The target was the transcriptional regulator MntR from Coprothermobacter: MVEDTAPTQREEDIIEAIYRNPHRDQGVTVSELCKALVLAKPTVSLMVKKLQEKGLVTREPYKKIFLTKQGTEKAKAILRRHEAIKEILIKSGTPEDIAELDACKMEHFLHTETLEALMNSLFDPKEKERHNKKQPI

The starting binder was a 117-residue nanobody: EVQLVESGGGLVQPGGSLRLSCAASGGTLGRYDIGWFRQAPGKEREFVAAILLRYEYPAYADSVKGRFTISADNSKNTAYLQMNSLKPEDTAVYYCAKRSGRNPADWGQGTLVTVSS

The predicted pose of the binder on its target:
């Protein structure tokens, strides 16, 4: 049994999972999200309902889930933020697997100004451009 | 890279019990969300149970609640699925899955469970 409703971070996991799905333009099913996220169907269904209420996804009559324009832009922003934090941690000597976990935790709490200051401090403009291109959205 | 190896599948009579194991190598299992899925012939792989890092209590599919128990032993770097009161409809290949951060889930090779007279 799931103890409570998914938090906002878990809802964001859903839109990111949809965005990362190579077939997202054809719609994503609850079952596909369950497999990708290791979650039960009732949990995913509740989060999809909440995302739909927030205008971040839509559902077709056949229950396929699509990102809206707003949902797509939010997913892209979260992914870029995650990858920027991860690259900062890797540059600082953090192993990739730990950097992935810590980036996931940090991405919701840093002000954009802090992230930008760290990027500017650790990477020259050429490095920043190269790393951004390495992670196309 | 952490690799997962499932074991413990086999043939069991209805009403019997079986314990599946999911051993991790190349890393620490406790840093991952860990789950079990199953795939019966001709069906999609479906969620069975998970231990999620954010949640204090495991999650279960409705079809297995009260019969199956997921657990983990960090000292053995292994997750378990205890399956009691098995039914023919539990027949499937059982897969262990792990997930970290925002990466999609990775899967083990699967172990076959057959519940039949």
């Amino acid at each position: 049994m799931v103890e409570d409703t998914a938090p906002t971070q878990r809802e964001e996991d859903i839109i990111e999972a949809i965005y990362r799905n190579p077939h997202r333009d054809q719609g994503v099913t609850v079952s596909e999200l369950c497999k990708a996220l290791v979650l039960a169907k009732p949990t995913v269904s509740l989060m999809v309902k909440k995302l739909q209420e927030k205008g971040l996804v839509t559902r077709e009559p056949y229950k396929k889930i699509f990102l809206t324009k707003q949902g797509t832009e939010k997913a892209k922003a979260i992914l870029r933020r995650h990858e920027a934090i991860k690259e900062i941690l890797i540059k600082s000597g953090t192993p990739e697997d730990i950097a992935e976990l810590d980036a996931c935790k940090m991405e919701h709490f840093l002000h954009t100004e802090t992230l930008e200051a760290l990027m500017n401090s650790l990477f020259d403009p050429k490095e920043k451009e190269r790393h951004n291109k390495k992670q196309p959205i | 890279e952490v690799q997962l190896v499932e074991s413990g599948g086999g043939l069991v009579q209805p009403g019997g019990s079986l314990r599946l194991s999911c051993a991790a190598s190349g890393g620490t299992l406790g840093r991952y969300d860990i789950g079990w899925f199953r795939q019966a012939p001709g069906k999609e792989r479906e969620f069975v149970a998970a231990i999620l890092l954010r949640y204090e209590y495991p999650a279960y599919a409705d079809s297995v609640k009260g019969r199956f128990t997921i657990s983990a032993d960090n000292s053995k770097n292994t997750a378990y699925l205890q399956m009691n009161s098995l039914k023919p409809e539990d027949t499937a290949v059982y897969y262990c899955a792990k997930r970290s951060g925002r990466n999609p889930a990775d899967w083990g090779q699967g172990t076959l469970v057959t519940v039949s007279s």

The site was largely helical. It included an exposed loop at target V38, L39 and A40, a charged stretch around R10, D13, E16 and R20, and a mostly acidic surface from E96 to H108 that also carried nonpolar I98 and L101. The nanobody met the loop with framework F37 and F47, while its third binding loop, CDR3, reached the charged surfaces.

Residues are numbered sequentially along each chain, not by an antibody scheme, and mutations always refer to the binder. The effect of each mutation was inferred from a prediction of the interface, so structures and outcomes alike were computed, not measured. Each round was built on and compared with the reference, the best design up to that point.

## Round 1: Y55M and S100E

Y55 in CDR2 grazed target R10, and S100 in CDR3 grazed target E100 and L101. The double mutant ranked lower and was dropped. The methionine packed against R10 and the glutamate against L101, but binder R102 lost its bonds to target D13 and H108. Adding negative charge beside an acidic surface may have been unfavorable.

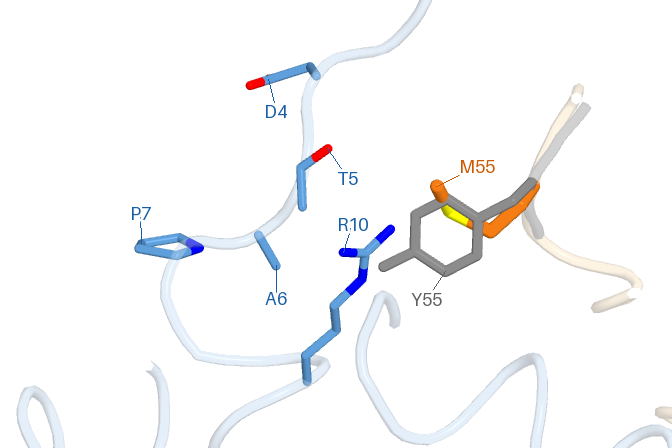
Y55M near target P7 and R10, with the old side chain gray, the new one orange and target residues blue. Each close-up shows one of several predicted models, with close polar atoms joined by dashes; the text follows the consensus of the predictions, so the two can differ.

## Round 2: D33G and A59V

Neither D33 in CDR1 nor A59 in CDR2 had a steady contact with the target. Predicted affinity was lower, so the starting design stayed. The valine only brushed target A40, and packing on target V38, I98 and E107 was lost elsewhere. The effect was presumably indirect, perhaps through glycine loosening CDR1.

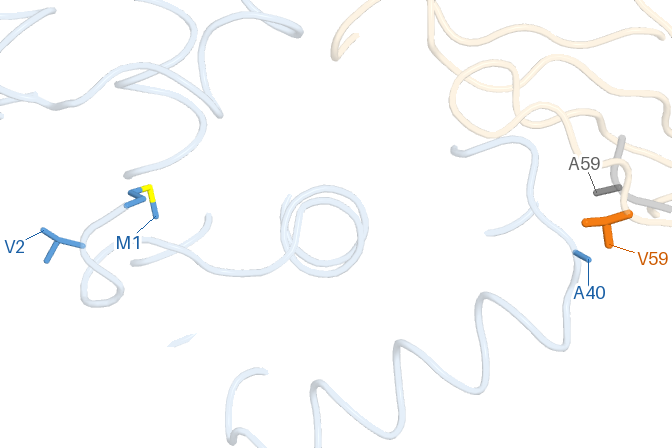
A59V with target M1, V2 and A40.

## Round 3: L52V and Y55I

In CDR2, L52 rested against target L39, while Y55 lightly touched target R10. This pair ranked worse and was set aside. The valine no longer packed on L39, and the isoleucine made no lasting contact. The shorter, branched side chains probably lacked the reach.

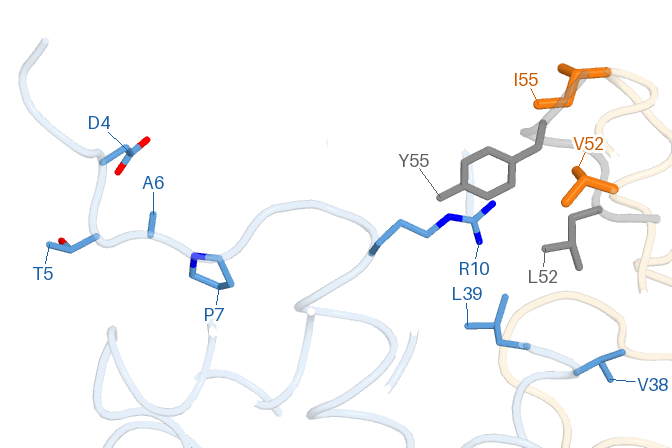
L52V and Y55I with target R10, V38 and L39.

## Round 4: Y57K and A97V

Y57 in CDR2 had no stable partner, and A97 at the base of CDR3 just reached target V38. The design ranked higher and became the reference. The lysine also found no partner, but the valine packed against V38, and binder R99 gained a hydrogen bond to the backbone of target A36. Fuller nonpolar contact with the loop was the likelier cause, although the mutations were not separated.

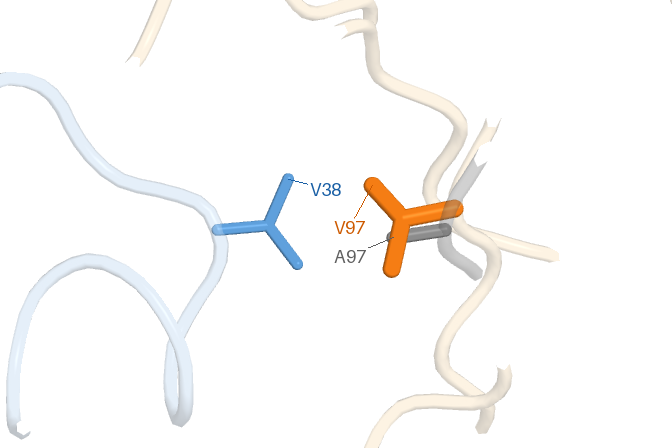
A97V beside target V38.

## Round 5: S100T and G101D

These CDR3 neighbors both skimmed target E100 and L101, and G101 also skimmed C104. With both changed, predicted affinity fell, and the reference stood. The threonine packed on L101 and the aspartate on C104, but the aspartate also lay close to target D13. Repulsion between the two acids may have outweighed the packing, and binder R102 lost its backbone hydrogen bond to target E100.

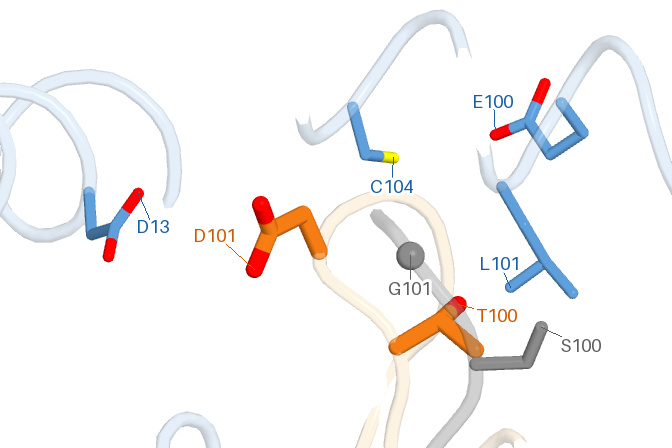
G101D and S100T among target D13, E100, L101 and C104.

## Round 6: R31V and L52F

R31 in CDR1 lay against target I98, and L52 now only grazed target V38 and L39. The variant ranked worse and was discarded. The valine packed on target L101 instead, and the phenylalanine on L39. These reasonable contacts did not explain the drop, though the valine did remove a positive charge near an acidic helix.

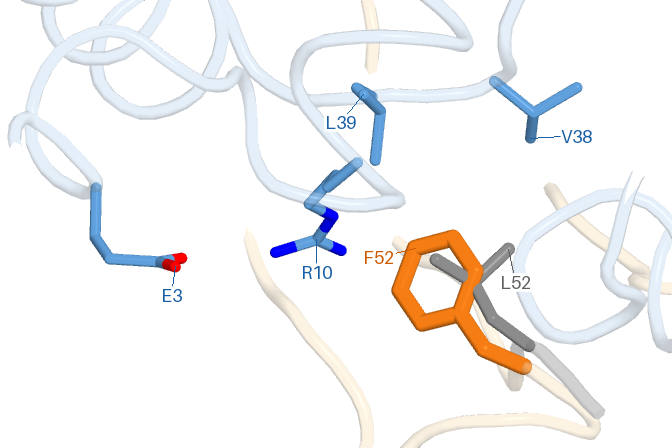
L52F with target R10, V38 and L39.

## Round 7: L52Y and S100N

L52 was still in light contact with target V38 and L39, as was S100 with target E100 and L101. Predicted affinity was higher, and both mutations were carried forward. The tyrosine packed on L39 and hydrogen-bonded to the backbone of V38, a bond that the phenylalanine side chain could not offer. The asparagine bonded to the backbone of target D97 and packed on D97 and E100. Either new anchor could have contributed.

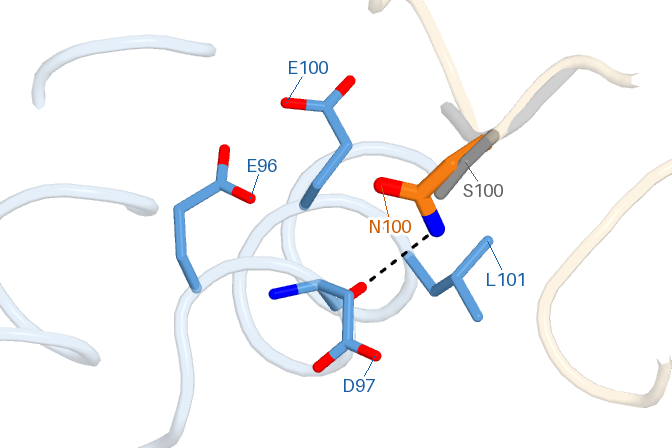
S100N with target E96, D97, E100 and L101.

## Round 8: G101K and N103R

In CDR3, G101 sat at the edge of target E100, L101 and C104, while N103 packed on target E100. The result ranked far lower and was not kept. The lysine formed salt bridges with target D13 and E107, yet the arginine found no partner, and binder R102 ended up near the like charge of target R20. Binder N100 also lost its bond to target D97. The added bulk and charge may have displaced CDR3 despite the attractive new pairs.

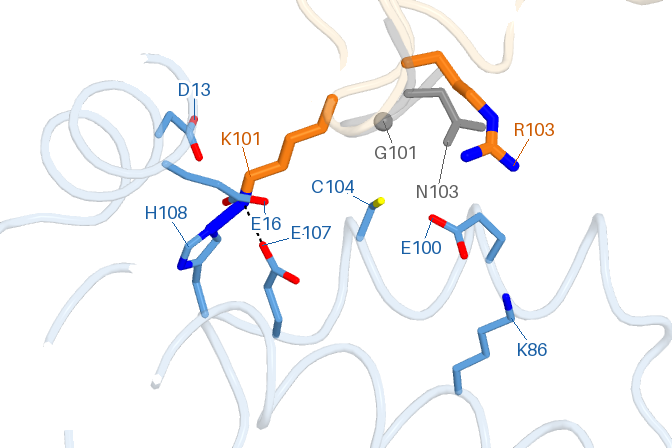
G101K and N103R with target D13, E100, C104, E107 and H108.

## Round 9: N100R and G101S

N100 held the backbone of target D97 and packed on target D97 and E100, whereas G101 made only glancing contacts. Predicted affinity was much lower, leaving the reference unchanged. The serine hydrogen-bonded to target E100, but the arginine packed on target L101 without pairing with an acid, and the D97 bond disappeared. Acidic, basic and small polar replacements for G101 had now all accompanied losses. The loop may need glycine's flexibility, though each change came with a second mutation.

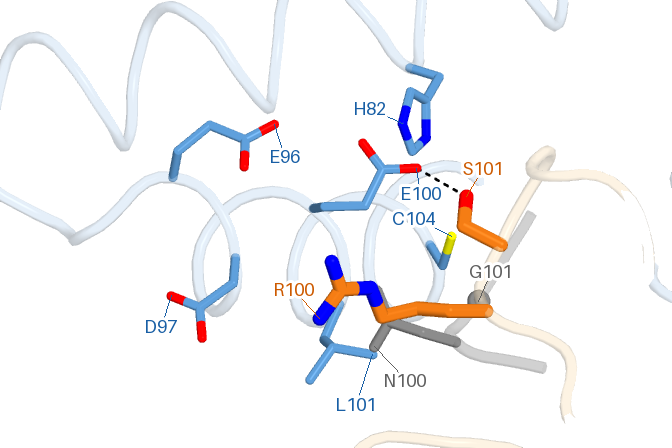
N100R and G101S with target D97, E100, L101 and C104.

## Round 10: L53T and R102W

L53 in CDR2 packed on target L101. R102 in CDR3 formed salt bridges with target D13, E16 and E107 and lay against H82 and C104. The mutant ranked better and took over as the reference.

The tryptophan hydrogen-bonded to target E16, packed on E16, A17, R20, L37 and H82, and kept the backbone bond to target E100. The threonine barely reached target K105, while binder Y32 took up packing on L101. The gain came despite losing the salt bridges and binder N100's bond to target D97. A broad ring probably suited this partly nonpolar pocket better than a charge, since salt bridges must repay the cost of shedding water.

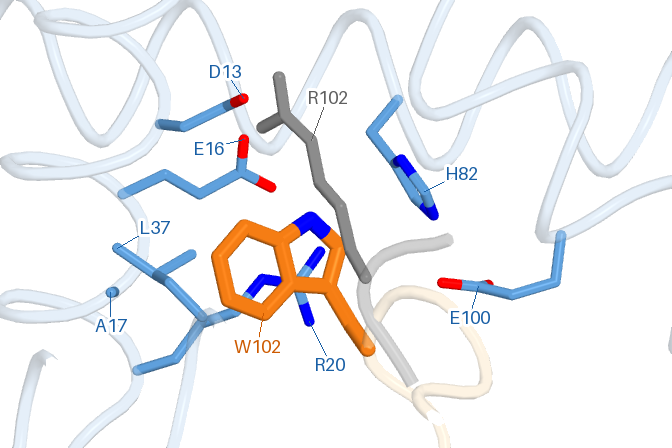
R102W among target E16, A17, R20, L37 and H82.

## Round 11: A50G and R54K

In CDR2, A50 brushed target V38, and R54 now formed a salt bridge with target D13. The ranking was essentially unchanged, and the reference was retained. The glycine lost the faint contact and the lysine preserved the bridge, suggesting that either positive side chain could serve at position 54.

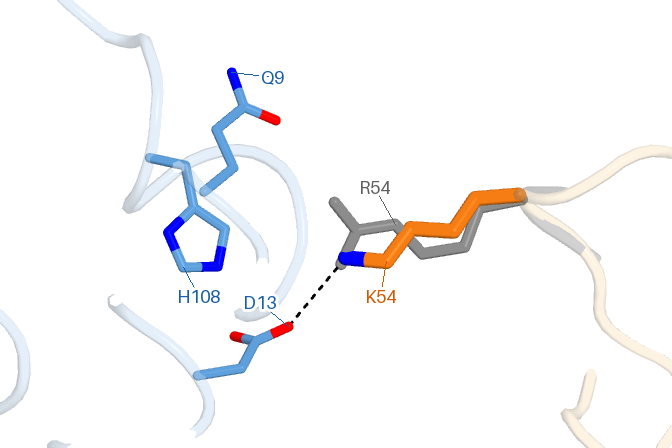
R54K with target Q9, D13 and H108.

## Round 12: Y52W and W102K

Y52 gripped target V38 and L39, and W102 filled the pocket between target E16 and H82. This combination ranked far worse and was rejected. The new tryptophan reproduced the tyrosine's contacts. The lysine restored salt bridges to target D13, E16 and E107 but gave up packing on A17, R20 and L37. That pointed to position 102 as the likelier cause, again favoring shape over charge.

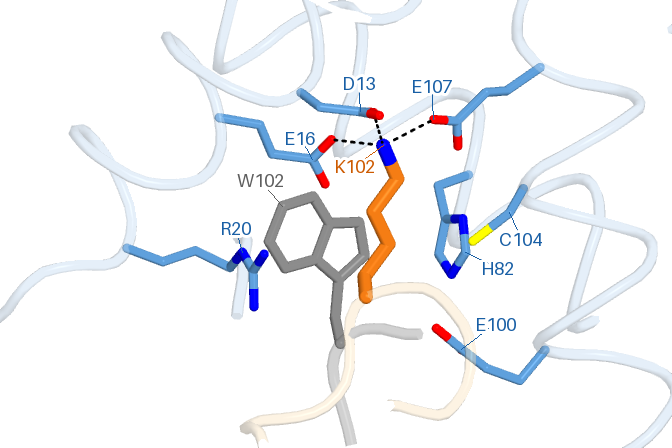
W102K with target D13, E16, R20, H82 and E107.

## Round 13: T53L and R99D

T53 scarcely touched target K105, while R99 in CDR3 bonded to the backbone of target A36 and packed along L37 and V38. Predicted affinity dropped sharply, and neither mutation was kept. The model could not place the binder reliably, so no new contacts could be read. Leucine had occupied position 53 in earlier references, which cast suspicion on the aspartate, a short acid unable to donate arginine's hydrogen bond.

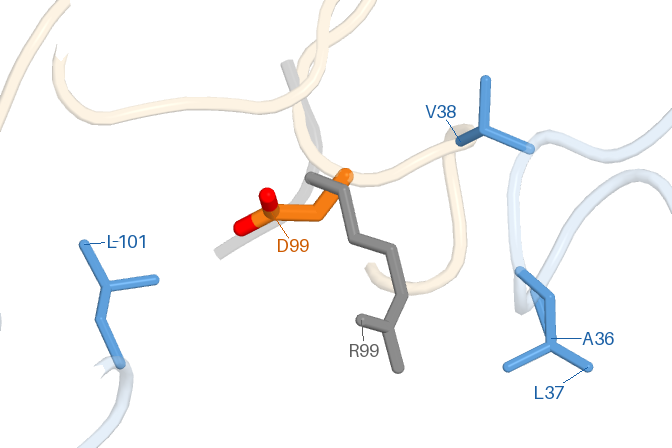
R99D, laid onto the earlier design's pose, with target A36, L37 and V38.

## Round 14: G35L and N100T

G35 in CDR1 lay just within reach of target V38, and N100 by now only skimmed target E100 and L101. The pair ranked much lower, so the reference held. The leucine packed on V38 and the threonine on target D97, E100 and L101. However, binder F37 lost its packing on target C34 and V38, and binder E44 its hydrogen bond to target S31. The leucine may have wedged the framework away from the target.

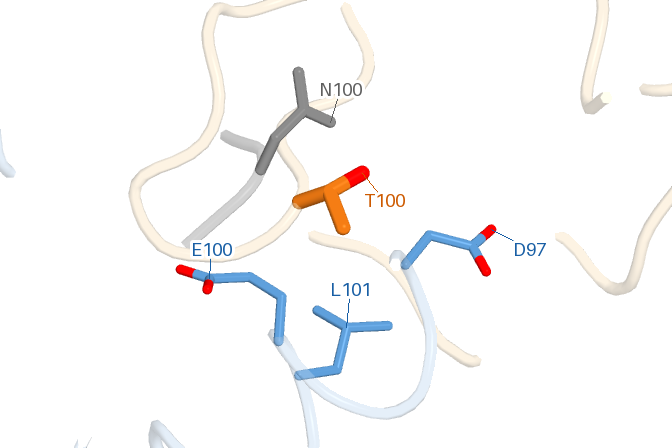
N100T with target D97, E100 and L101.

## Round 15: Y55K and R99Y

Y55 now packed on and hydrogen-bonded to target R10, and R99 still ran along target A36, L37 and V38. The variant ranked far worse and was abandoned. Its binding position was too uncertain to assign contacts. Lysine beside R10 could have been repulsive, and a rigid tyrosine might not follow arginine's path. Both rounds that replaced R99 had lost a dependable pose, though neither changed it alone.

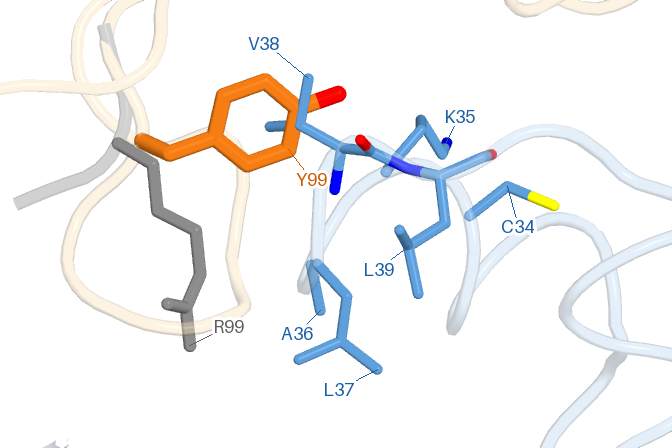
R99Y, laid onto the earlier design's pose, with target A36, L37, V38 and L39.

## Round 16: Y52L and V97A

Y52 bonded to the backbone of target V38 and packed on L39, while V97 pressed against V38. With both returned to their starting residues, predicted affinity was far lower, and the reference remained. The leucine only grazed the loop, the alanine lost contact, and binder F37 slipped off target C34. This supported the joint value of Y52 and V97 without apportioning it.

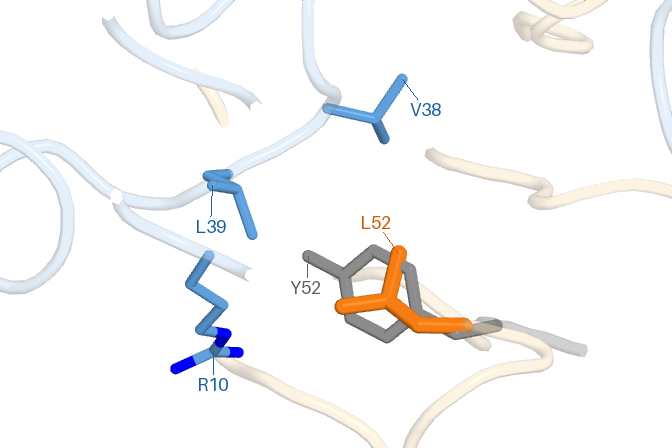
Y52L with target R10, V38 and L39.

## What the target wants from a binder

The best design came from round 10 and carried L52Y, L53T, Y57K, A97V, S100N and R102W. It ranked far higher than the start, with a confidently predicted interface.

Its sequence was: EVQLVESGGGLVQPGGSLRLSCAASGGTLGRYDIGWFRQAPGKEREFVAAIYTRYEKPAYADSVKGRFTISADNSKNTAYLQMNSLKPEDTAVYYCVKRNGWNPADWGQGTLVTVSS

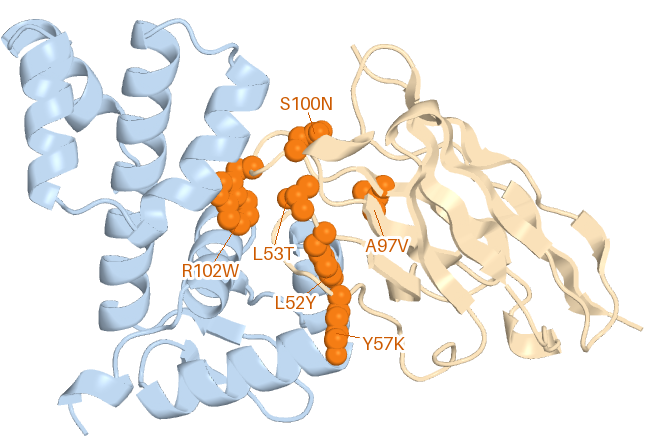
The final complex, with the target pale blue, the binder pale orange and side chains that differ from the start as orange spheres.

The predictions favored a close grip on the target's V38–A40 loop and the helix before it. Binder F37, F47 and V97 supplied nonpolar packing, while Y52 and R99 combined packing with hydrogen bonds to the target backbone. At binder position 102, they favored a large aromatic ring against target E16, A17, R20, L37 and H82 over a positive charge.

Around these anchors, the modelled interface used arginine or lysine at binder position 54 for target D13, and tyrosine at 55 for target R10. Binder R31 and Y32 covered target I98 and L101, and binder N103 bonded to target E96.

The predictions argued against shrinking binder positions 52 and 97, replacing R99, filling the space at G35 or G101, and adding acids to CDR3. Because mutations came in pairs, these preferences remained inferences. Extra salt bridges did not guarantee higher predicted affinity, and several mutations gained contacts while neighboring residues lost theirs.